# Designing a minibinder for Acidaminococcus S-adenosylmethionine decarboxylase

The binder covers a β-strand and a neighbouring helical face of S-adenosylmethionine decarboxylase from Acidaminococcus. This surface offers backbone groups for strand pairing amid a mixture of charged and hydrophobic side chains. All structures and outcomes here are computed, not measured.

Target sequence: MIGEGTQIALDMYRCVETVIQDPIQIETILKECMDRFSVEALHFYLDEDPDEGSLVFTVPVKGGHIILRVCERFGYAGLDIMNMNGDFIPEELGIAIRKEIGPDQSKMTVIKRGDFGNIQDMKPRRQKMVKPMRRAKNAGVKLKNFMLKK

Starting binder, 78 residues: DSSYDVRLETDLYTNEDGQLAYDIRVYIDDEEVEFTYVSDSDDVLVTYEIDGDNVTIYIYDYDNDKEHVYTFPFDRDR

The two are predicted to dock like this:
């Protein structure tokens, strides 16, 4: 839908240890919750952040993405869901995932995305063109003189 | 005709009485509307809509089959 996408950031604290320590279980939760809302993954990536030992699940979907970062040591899971095409509600998917992750406390932030004011805002801006100068002749002078164009 | 930054924050926690509580905040630039909704459900959807100088907050409590609607004015000119 042109005019409004939705993105959430969901912070989950004091998550169930047996869930967040198991990347296979987390993958199952993500896939089963996505299936419930008919959200199809374009790809499904799992990476480890070596600095913290965090797991990062990255799931591009049509019109958006799902990203889940899990830090087992802190009992924390951070979930980002964005949908620009309106074929599912990011808040509802986030709530379903939260119920399976089992935080003791959570904070969900919701923002609107891609709110075009009019059709003229729906095209790229052309880069301003600087008239070509003969580079061999004026390159050094042009660098020192750029302030004069202000 | 002016742009503004909007976000909705909902904190879910267990209050002193052992009930689930939702602290709901809408920020519109530097303005803030805040209140608390208490429910026995962890399946509550909170959304908002801005119309002119009013923000309307919708609370859908699916387990209790309830909908709540709250409308608040805000000041756009800062």
């Amino acid at each position: 839908m042109i005019g409004e996408g939705t993105q959430i950031a969901l912070d989950m604290y004091r998550c169930v240890e047996t869930v967040i320590q198991d990347p296979i279980q987390i993958e199952t939760i993500l896939k089963e919750c996505m299936d419930r809302f008919s959200v199809e993954a374009l790809h499904f990536y799992l990476d480890e952040d070596p600095d913290e030992g965090s797991l990062v699940f990255t799931v591009p979907v049509k019109g958006g993405h799902i990203i889940l970062r899990v830090c087992e040591r802190f009992g924390y899971a951070g979930l980002d869901i964005m949908n620009m095409n309106g074929d599912f509600i990011p808040e509802e998917l986030g709530i379903a995932i939260r119920k399976e992750i089992g935080p003791d406390q959570s904070k969900m932030t919701v923002i609107k995305r891609g709110d075009f004011g009019n059709i003229q805002d729906m095209k790229p801006r052309r880069q301003k063109m600087v008239k070509p100068m003969r580079r061999a002749k004026n390159a050094g002078v042009k660098l020192k003189n750029f302030m004069l164009k202000k | 005709d002016s742009s503004y930054d909007v976000r909705l924050e909902t904190d879910l926690y267990t209050n002193e009485d052992g009930q689930l509580a939702y602290d709901i905040r809408v920020y519109i630039d530097d303005e803030e509307v805040e209140f608390t909704y208490v429910s026995d459900s962890d399946d509550v959807l909170v959304t908002y809509e801005i119309d002119g100088d009013n923000v309307t907050i919708y609370i859908y409590d699916y387990d209790n089959d309830k909908e709540h609607v709250y409308t608040f004015p805000f000041d756009r000119d800062r």

Initially, Leu8, Thr10 and Leu12 in the binder's first strand pair with the backbone of target Val110, Met108 and Ser106. Binder Asp42, Leu45 and Tyr62 meet the helical face. Below, target residues are always marked as such, and all others belong to the binder.

## Variant 1

Q: Loop residue Asp42 makes a backbone hydrogen bond with target Arg98 and rests against target Lys99. Does Asp42→Pro make the predicted association less stable?

A: Yes, the modelled association becomes less stable, so the starting design remains the running best. Pro42 only grazes target Ile95 and Arg98, the binder shifts, and Tyr48 leaves target Lys112. Losing the hydrogen bond and a negative charge beside basic residues probably weakens this attachment.

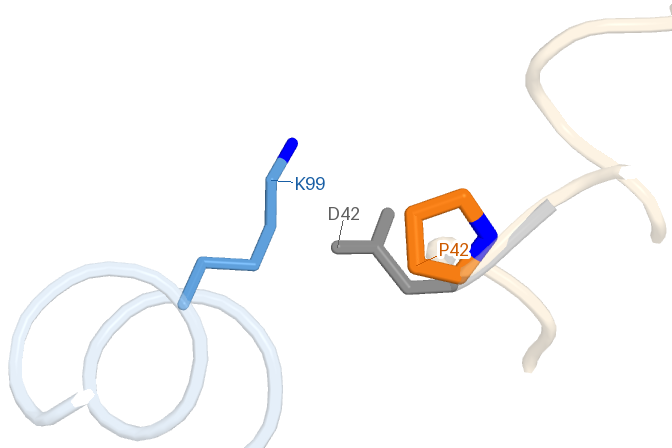
Asp42→Pro beside target Lys99, with the old side chain gray, the new one orange and the target residue blue. Only one of the repeated predictions is pictured each time, with dashes for its possible hydrogen bonds; the text follows the consensus of the predictions, so the two can differ.

## Variant 2

Q: In the first strand, Asp11 contacts target Lys107, Leu12 pairs with target Ser106, and Tyr13 lies against target Gln105. Asp42 meets target Arg98 and Lys99. Does Asp11→Ser + Leu12→Thr + Tyr13→Leu + Asp42→Ile push predicted affinity up or down?

A: Far down, and the variant is dropped. No reliable binding arrangement emerges. Removing acidic groups beside the target's lysines may contribute, but the replacements cannot be judged separately.

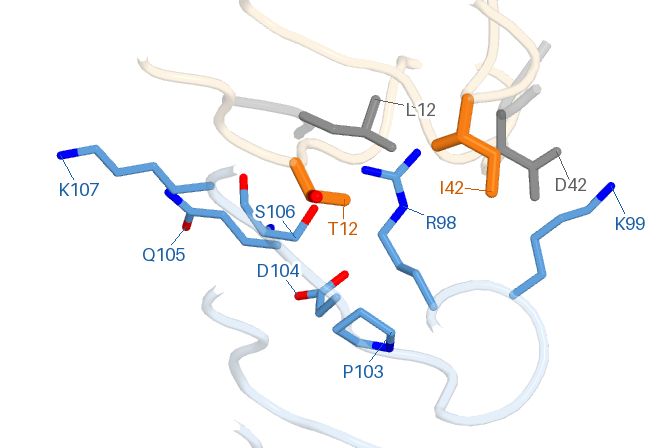
Leu12→Thr and Asp42→Ile laid onto the earlier pose, with target Arg98, Lys99 and Pro103 through Lys107.

## Variant 3

Q: Thr10 pairs with the backbone of target Met108, and loop residue Asp43 brushes target Ile95 and Lys99. Glu34 and Phe35, in the third strand, lack steady target contacts. Can Thr10→Ile + Glu34→Lys + Phe35→Pro + Asp43→Asn be regarded as beneficial for predicted engagement?

A: No, it is predicted to be strongly detrimental and is discarded. The binder cannot be placed with confidence. Proline lacks the amide hydrogen used in strand pairing, so Pro35 might disturb the binder's own sheet, although its effect is not isolated.

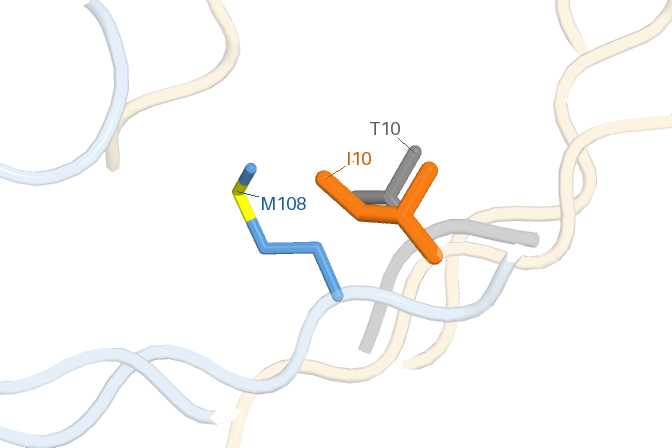
Thr10→Ile laid onto the earlier pose, beside target Met108.

## Variant 4

Q: Thr10 pairs with target Met108, while second-strand Arg25 puts a positive charge near target Lys107. Third-strand Val38 and loop residue Asn64 have no regular target partner. Compared with the running best, does Thr10→Ile + Arg25→Glu + Val38→Ile + Asn64→Tyr improve modelled binding?

A: No, modelled binding is on a par, so the starting design stays. Ile10 keeps the backbone bond, and the other new residues make no lasting target contact. The like-charge pairing disappears, but the binder shifts and Tyr48 loses target Lys112. Gains and losses may cancel.

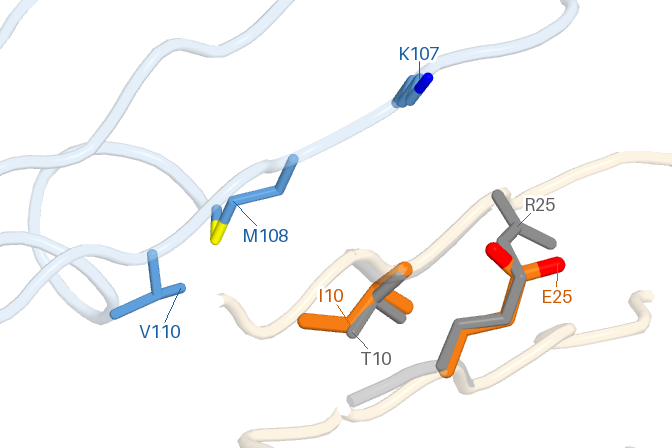
Thr10→Ile and Arg25→Glu with target Lys107, Met108 and Val110.

## Variant 5

Q: Ala21 sits in the second strand without steady target contact. Is Ala21→Val expected to increase affinity?

A: Yes, an increase is expected, and Val21 joins the running best. It makes no steady target contact either, so contacts do not explain the gain. Valine's β-branched side chain favors strands and may firm up the binder's sheet.

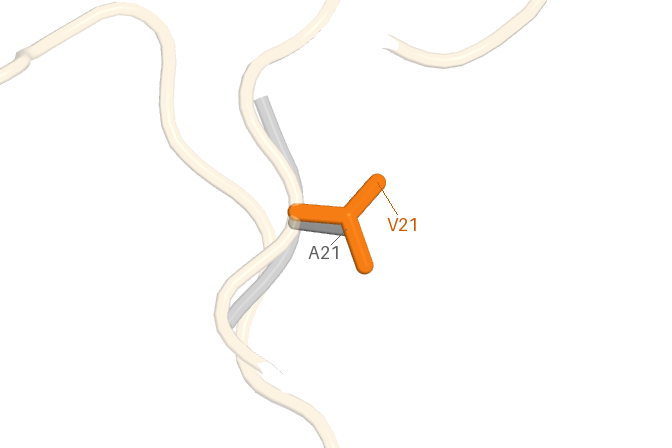
Ala21→Val, with no target residue close enough to draw.

## Variant 6

Q: Thr10 hydrogen-bonds to target Met108, backbone to backbone. With Val21 in place, does Thr10→Ile make the predicted association less stable?

A: No, the computed association becomes more stable, and Ile10 is carried forward. The backbone bond is unchanged. Isoleucine keeps threonine's β-branching but is nonpolar, which may suit the neighbouring methionine. In variants 3 and 4, the accompanying replacements may have masked this benefit, or it may depend on Val21.

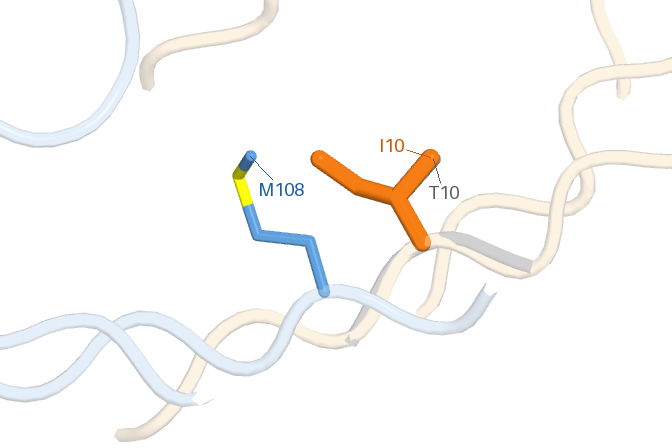
Thr10→Ile beside target Met108.

## Variant 7

Q: Ser3, in the N-terminal loop, lightly touches target Asp115. Does Ser3→Lys push predicted affinity up or down?

A: Neither direction, it seems, and the running best stands. Lys3 skims target Asp115 and Gly117 without forming a salt bridge. Opposite charges probably add little when they meet so loosely.

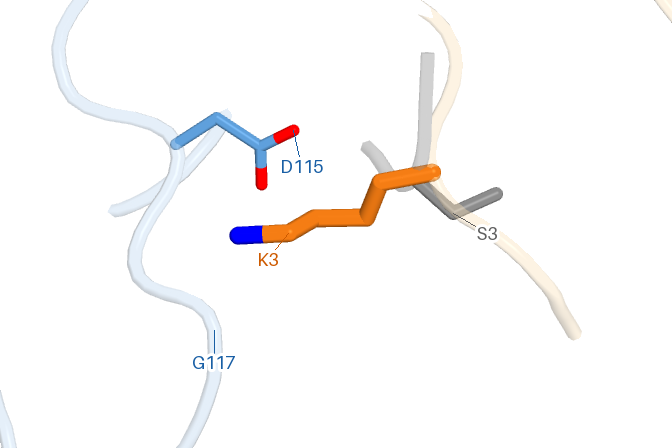
Ser3→Lys with target Asp115 and Gly117.

## Variant 8

Q: First-strand Glu9 lies against target Lys107 and Thr109, forming a salt bridge with the lysine. Tyr13 contacts target Gln105, Asp43 grazes target Ile95, and fourth-strand Leu45 rests on target Glu91, Glu92 and Ile95. Can Glu9→Leu + Tyr13→Met + Asp43→Glu + Leu45→Glu be regarded as beneficial for predicted engagement?

A: No, it is highly detrimental in the prediction and is not kept. No dependable pose is found. Plausibly, Leu9 forfeits the salt bridge while Glu45 is repelled by the target's glutamates, but neither effect is tested alone.

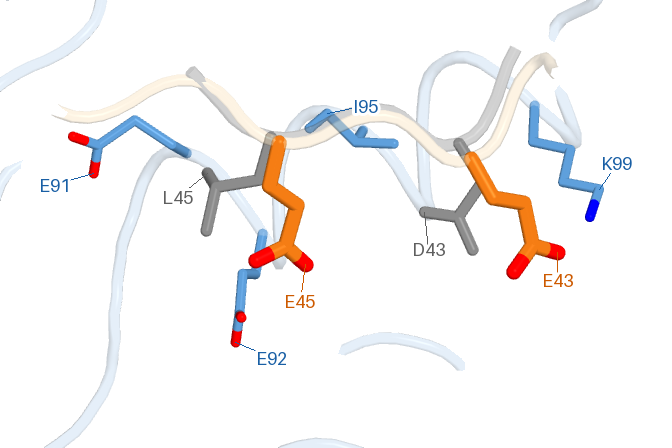
Leu45→Glu and Asp43→Glu laid onto the earlier pose, with target Glu91, Glu92, Ile95 and Lys99.

## Variant 9

Q: Ser3, first-strand Val6 and Asp43 make glancing contact with target Asp115, Ile111 and Ile95, respectively. Sixth-strand Phe72 has no steady target partner. Compared with the running best, does Ser3→Lys + Val6→Thr + Asp43→Asn + Phe72→Leu improve modelled binding?

A: Yes, modelled binding improves, and all four replacements are kept. Thr6 brushes target Lys112 and Asn43 brushes target Ile95, while Lys3 and Leu72 hold no target contact. Asp42 no longer packs against target Lys99. These contacts do not explain the gain, and no single replacement can be credited.

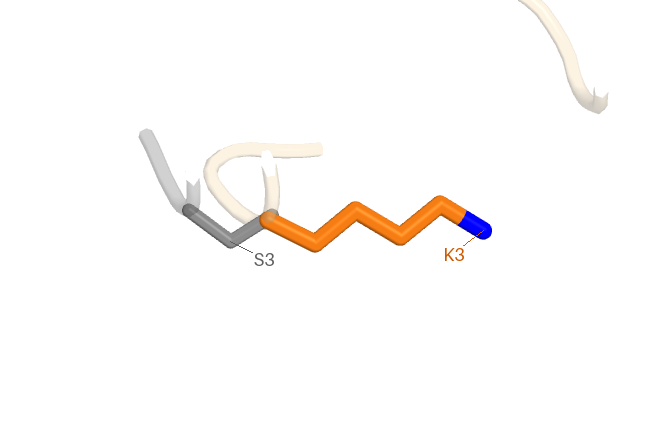
Ser3→Lys, with no target residue near enough to show.

## Variant 10

Q: In the running best, second-strand Arg25 has no persistent target contact. Is Arg25→Lys expected to increase affinity?

A: No; essentially no change is expected, and Arg25 stays. Lys25 also lacks a target partner and carries the same charge, so the target probably sees little difference.

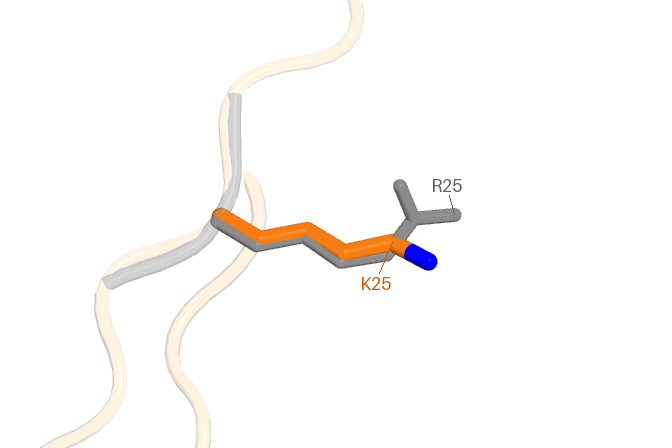
Arg25→Lys, with no target residue within drawing range.

## Variant 11

Q: Asp42 now makes a salt bridge with target Lys99 alongside its backbone hydrogen bond with target Arg98. Does Asp42→Thr make the predicted association less stable?

A: Yes, the modelled association becomes far less stable, so Asp42 is retained. The variant has no trustworthy pose. Threonine can form hydrogen bonds but, like the proline and isoleucine tried here, is uncharged. This suggests that the basic patch favors a carboxylate.

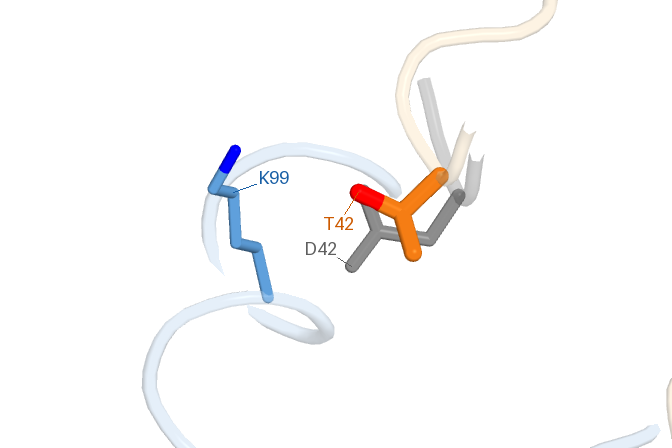
Asp42→Thr laid onto the earlier pose, beside target Lys99.

## Variant 12

Q: Loop residue Ser2 has no steady target contact. First-strand Arg7 leans on target Ile111, Leu8 both pairs with and packs against target Val110, and Leu45 covers target Glu91, Glu92 and Ile95. Does Ser2→Asn + Arg7→Tyr + Leu8→Thr + Leu45→Val push predicted affinity up or down?

A: Sharply down, leaving the running best unchanged. Asn2 has no target partner, and Tyr7 merely skims target Thr109, Val110 and Ile111. Thr8 keeps the backbone bond but loses the packing, Val45 reaches only target Glu91, and Asp42 loses its salt bridge. The shorter side chains at 8 and 45 probably cover the surface less well, though their share is uncertain.

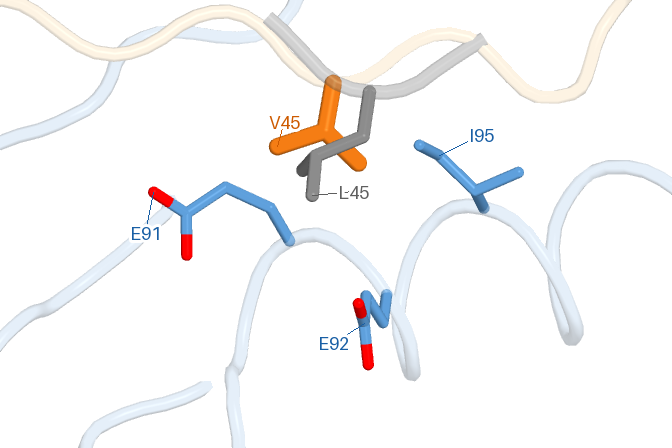
Leu45→Val with target Glu91, Glu92 and Ile95.

## Variant 13

Q: Ser2 lies near the binder's N-terminus with no regular target partner. Can Ser2→Arg be regarded as beneficial for predicted engagement?

A: No, it is predicted to be inconsequential and is not adopted. Arg2 finds no partner either, so its extra length and charge apparently go unused.

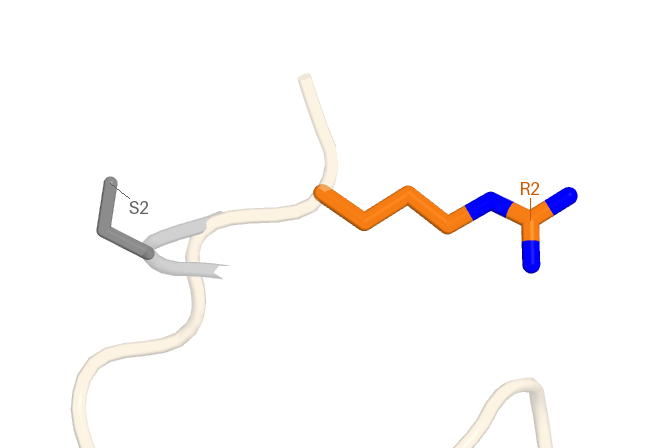
Ser2→Arg, with the old binder laid onto the new pose and no target residue close enough to draw.

## Variant 14

Q: Ser2 lacks a target partner, Arg7 contacts target Ile111, Asp11 lies against target Lys107, and second-strand Tyr22 grazes target Arg98. Compared with the running best, does Ser2→Phe + Arg7→Met + Asp11→Leu + Tyr22→Val improve modelled binding?

A: No, modelled binding declines steeply, and the variant is dropped. None of the new residues holds a target contact, and the binder shifts. Glu9 loses target Thr109, Leu45 loses target Glu92, and Asp42's salt bridge breaks. Arg7 and Asp11 may help keep the strand seated, but neither is tested alone.

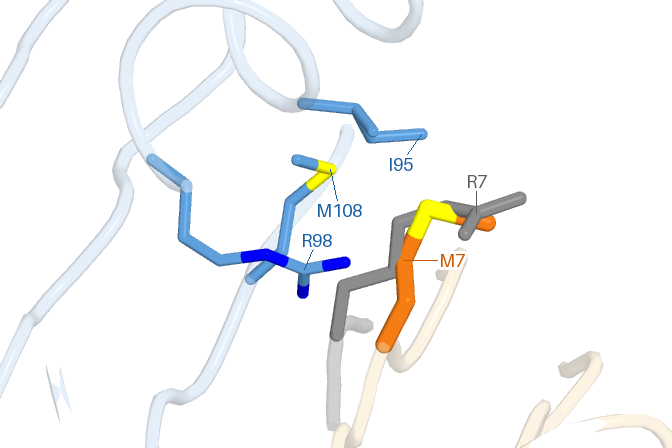
Arg7→Met, with the old binder laid onto the new pose and target Ile95, Arg98 and Met108 drawn.

## Variant 15

Q: Glu9, within the paired strand, contacts target Thr109 and forms a salt bridge with target Lys107. Is Glu9→Pro expected to increase affinity?

A: No; a large decrease is expected, so Glu9 stays. Pro9 still meets target Thr109 but loses target Lys107, which now has the like-charged Arg25 nearby. Tyr48 gains contact with target Lys112, evidently without compensating. The missing salt bridge and proline's poor fit in a strand probably both matter.

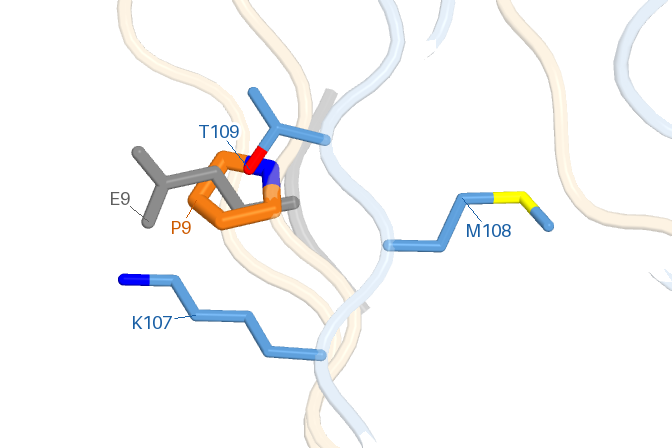
Glu9→Pro with target Lys107, Met108 and Thr109.

## Variant 16

Q: Ser2, in the terminal loop, makes no sustained target contact. Does Ser2→Asn make the predicted association less stable?

A: No, computed stability is about the same, and Ser2 remains. Asn2 is likewise unengaged, which suggests that the decline in variant 12 comes from its other replacements.

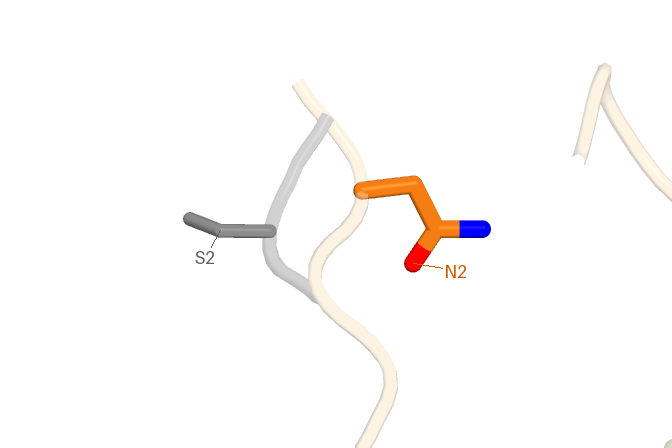
Ser2→Asn, with the old binder laid onto the new pose and no target residue near enough to show.

## The overall best

Variant 9 is the best design, carrying Ser3→Lys + Val6→Thr + Thr10→Ile + Ala21→Val + Asp43→Asn + Phe72→Leu. It is predicted to bind far better than the start, and its interface is modelled with confidence.

Final sequence: DSKYDTRLEIDLYTNEDGQLVYDIRVYIDDEEVEFTYVSDSDNVLVTYEIDGDNVTIYIYDYDNDKEHVYTLPFDRDR

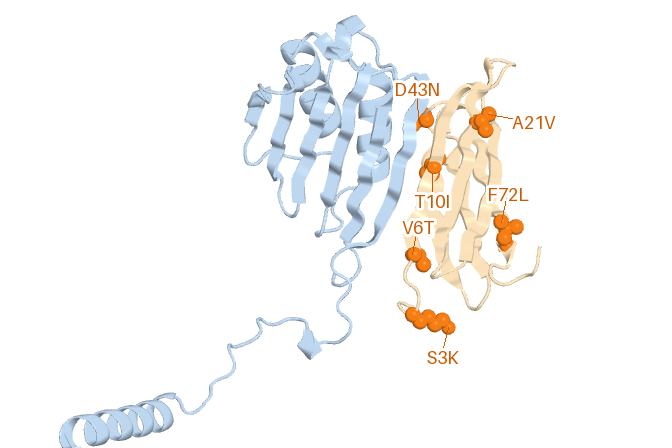
The final complex, with the target pale blue, the binder pale orange and side chains that differ from the start as orange spheres.

## What this target wants from a binder

The predictions favor a regular strand whose positions 8, 10 and 12 pair with target Val110, Met108 and Ser106. Nonpolar leucine suits position 8 and isoleucine position 10, while acidic Glu9 and Asp11 face target Lys107. Arg7 and Tyr13 flank this stretch, lying against target Ile111 and Gln105. Strand-forming Val21 may support the sheet indirectly.

On the helical face, they favor aspartate at 42 beside target Arg98 and Lys99, and a hydrophobic residue with leucine's reach at 45. Tyr62 hydrogen-bonds to target Glu92, though no variant tests it.

The predictions argue against proline in the paired strand and uncharged residues at 42. Less certainly, because the evidence comes from combined replacements, they disfavor shortening Leu8 or Leu45, making position 45 acidic, or replacing Arg7 or Asp11. Single replacements at positions 2 and 3 make little predicted difference.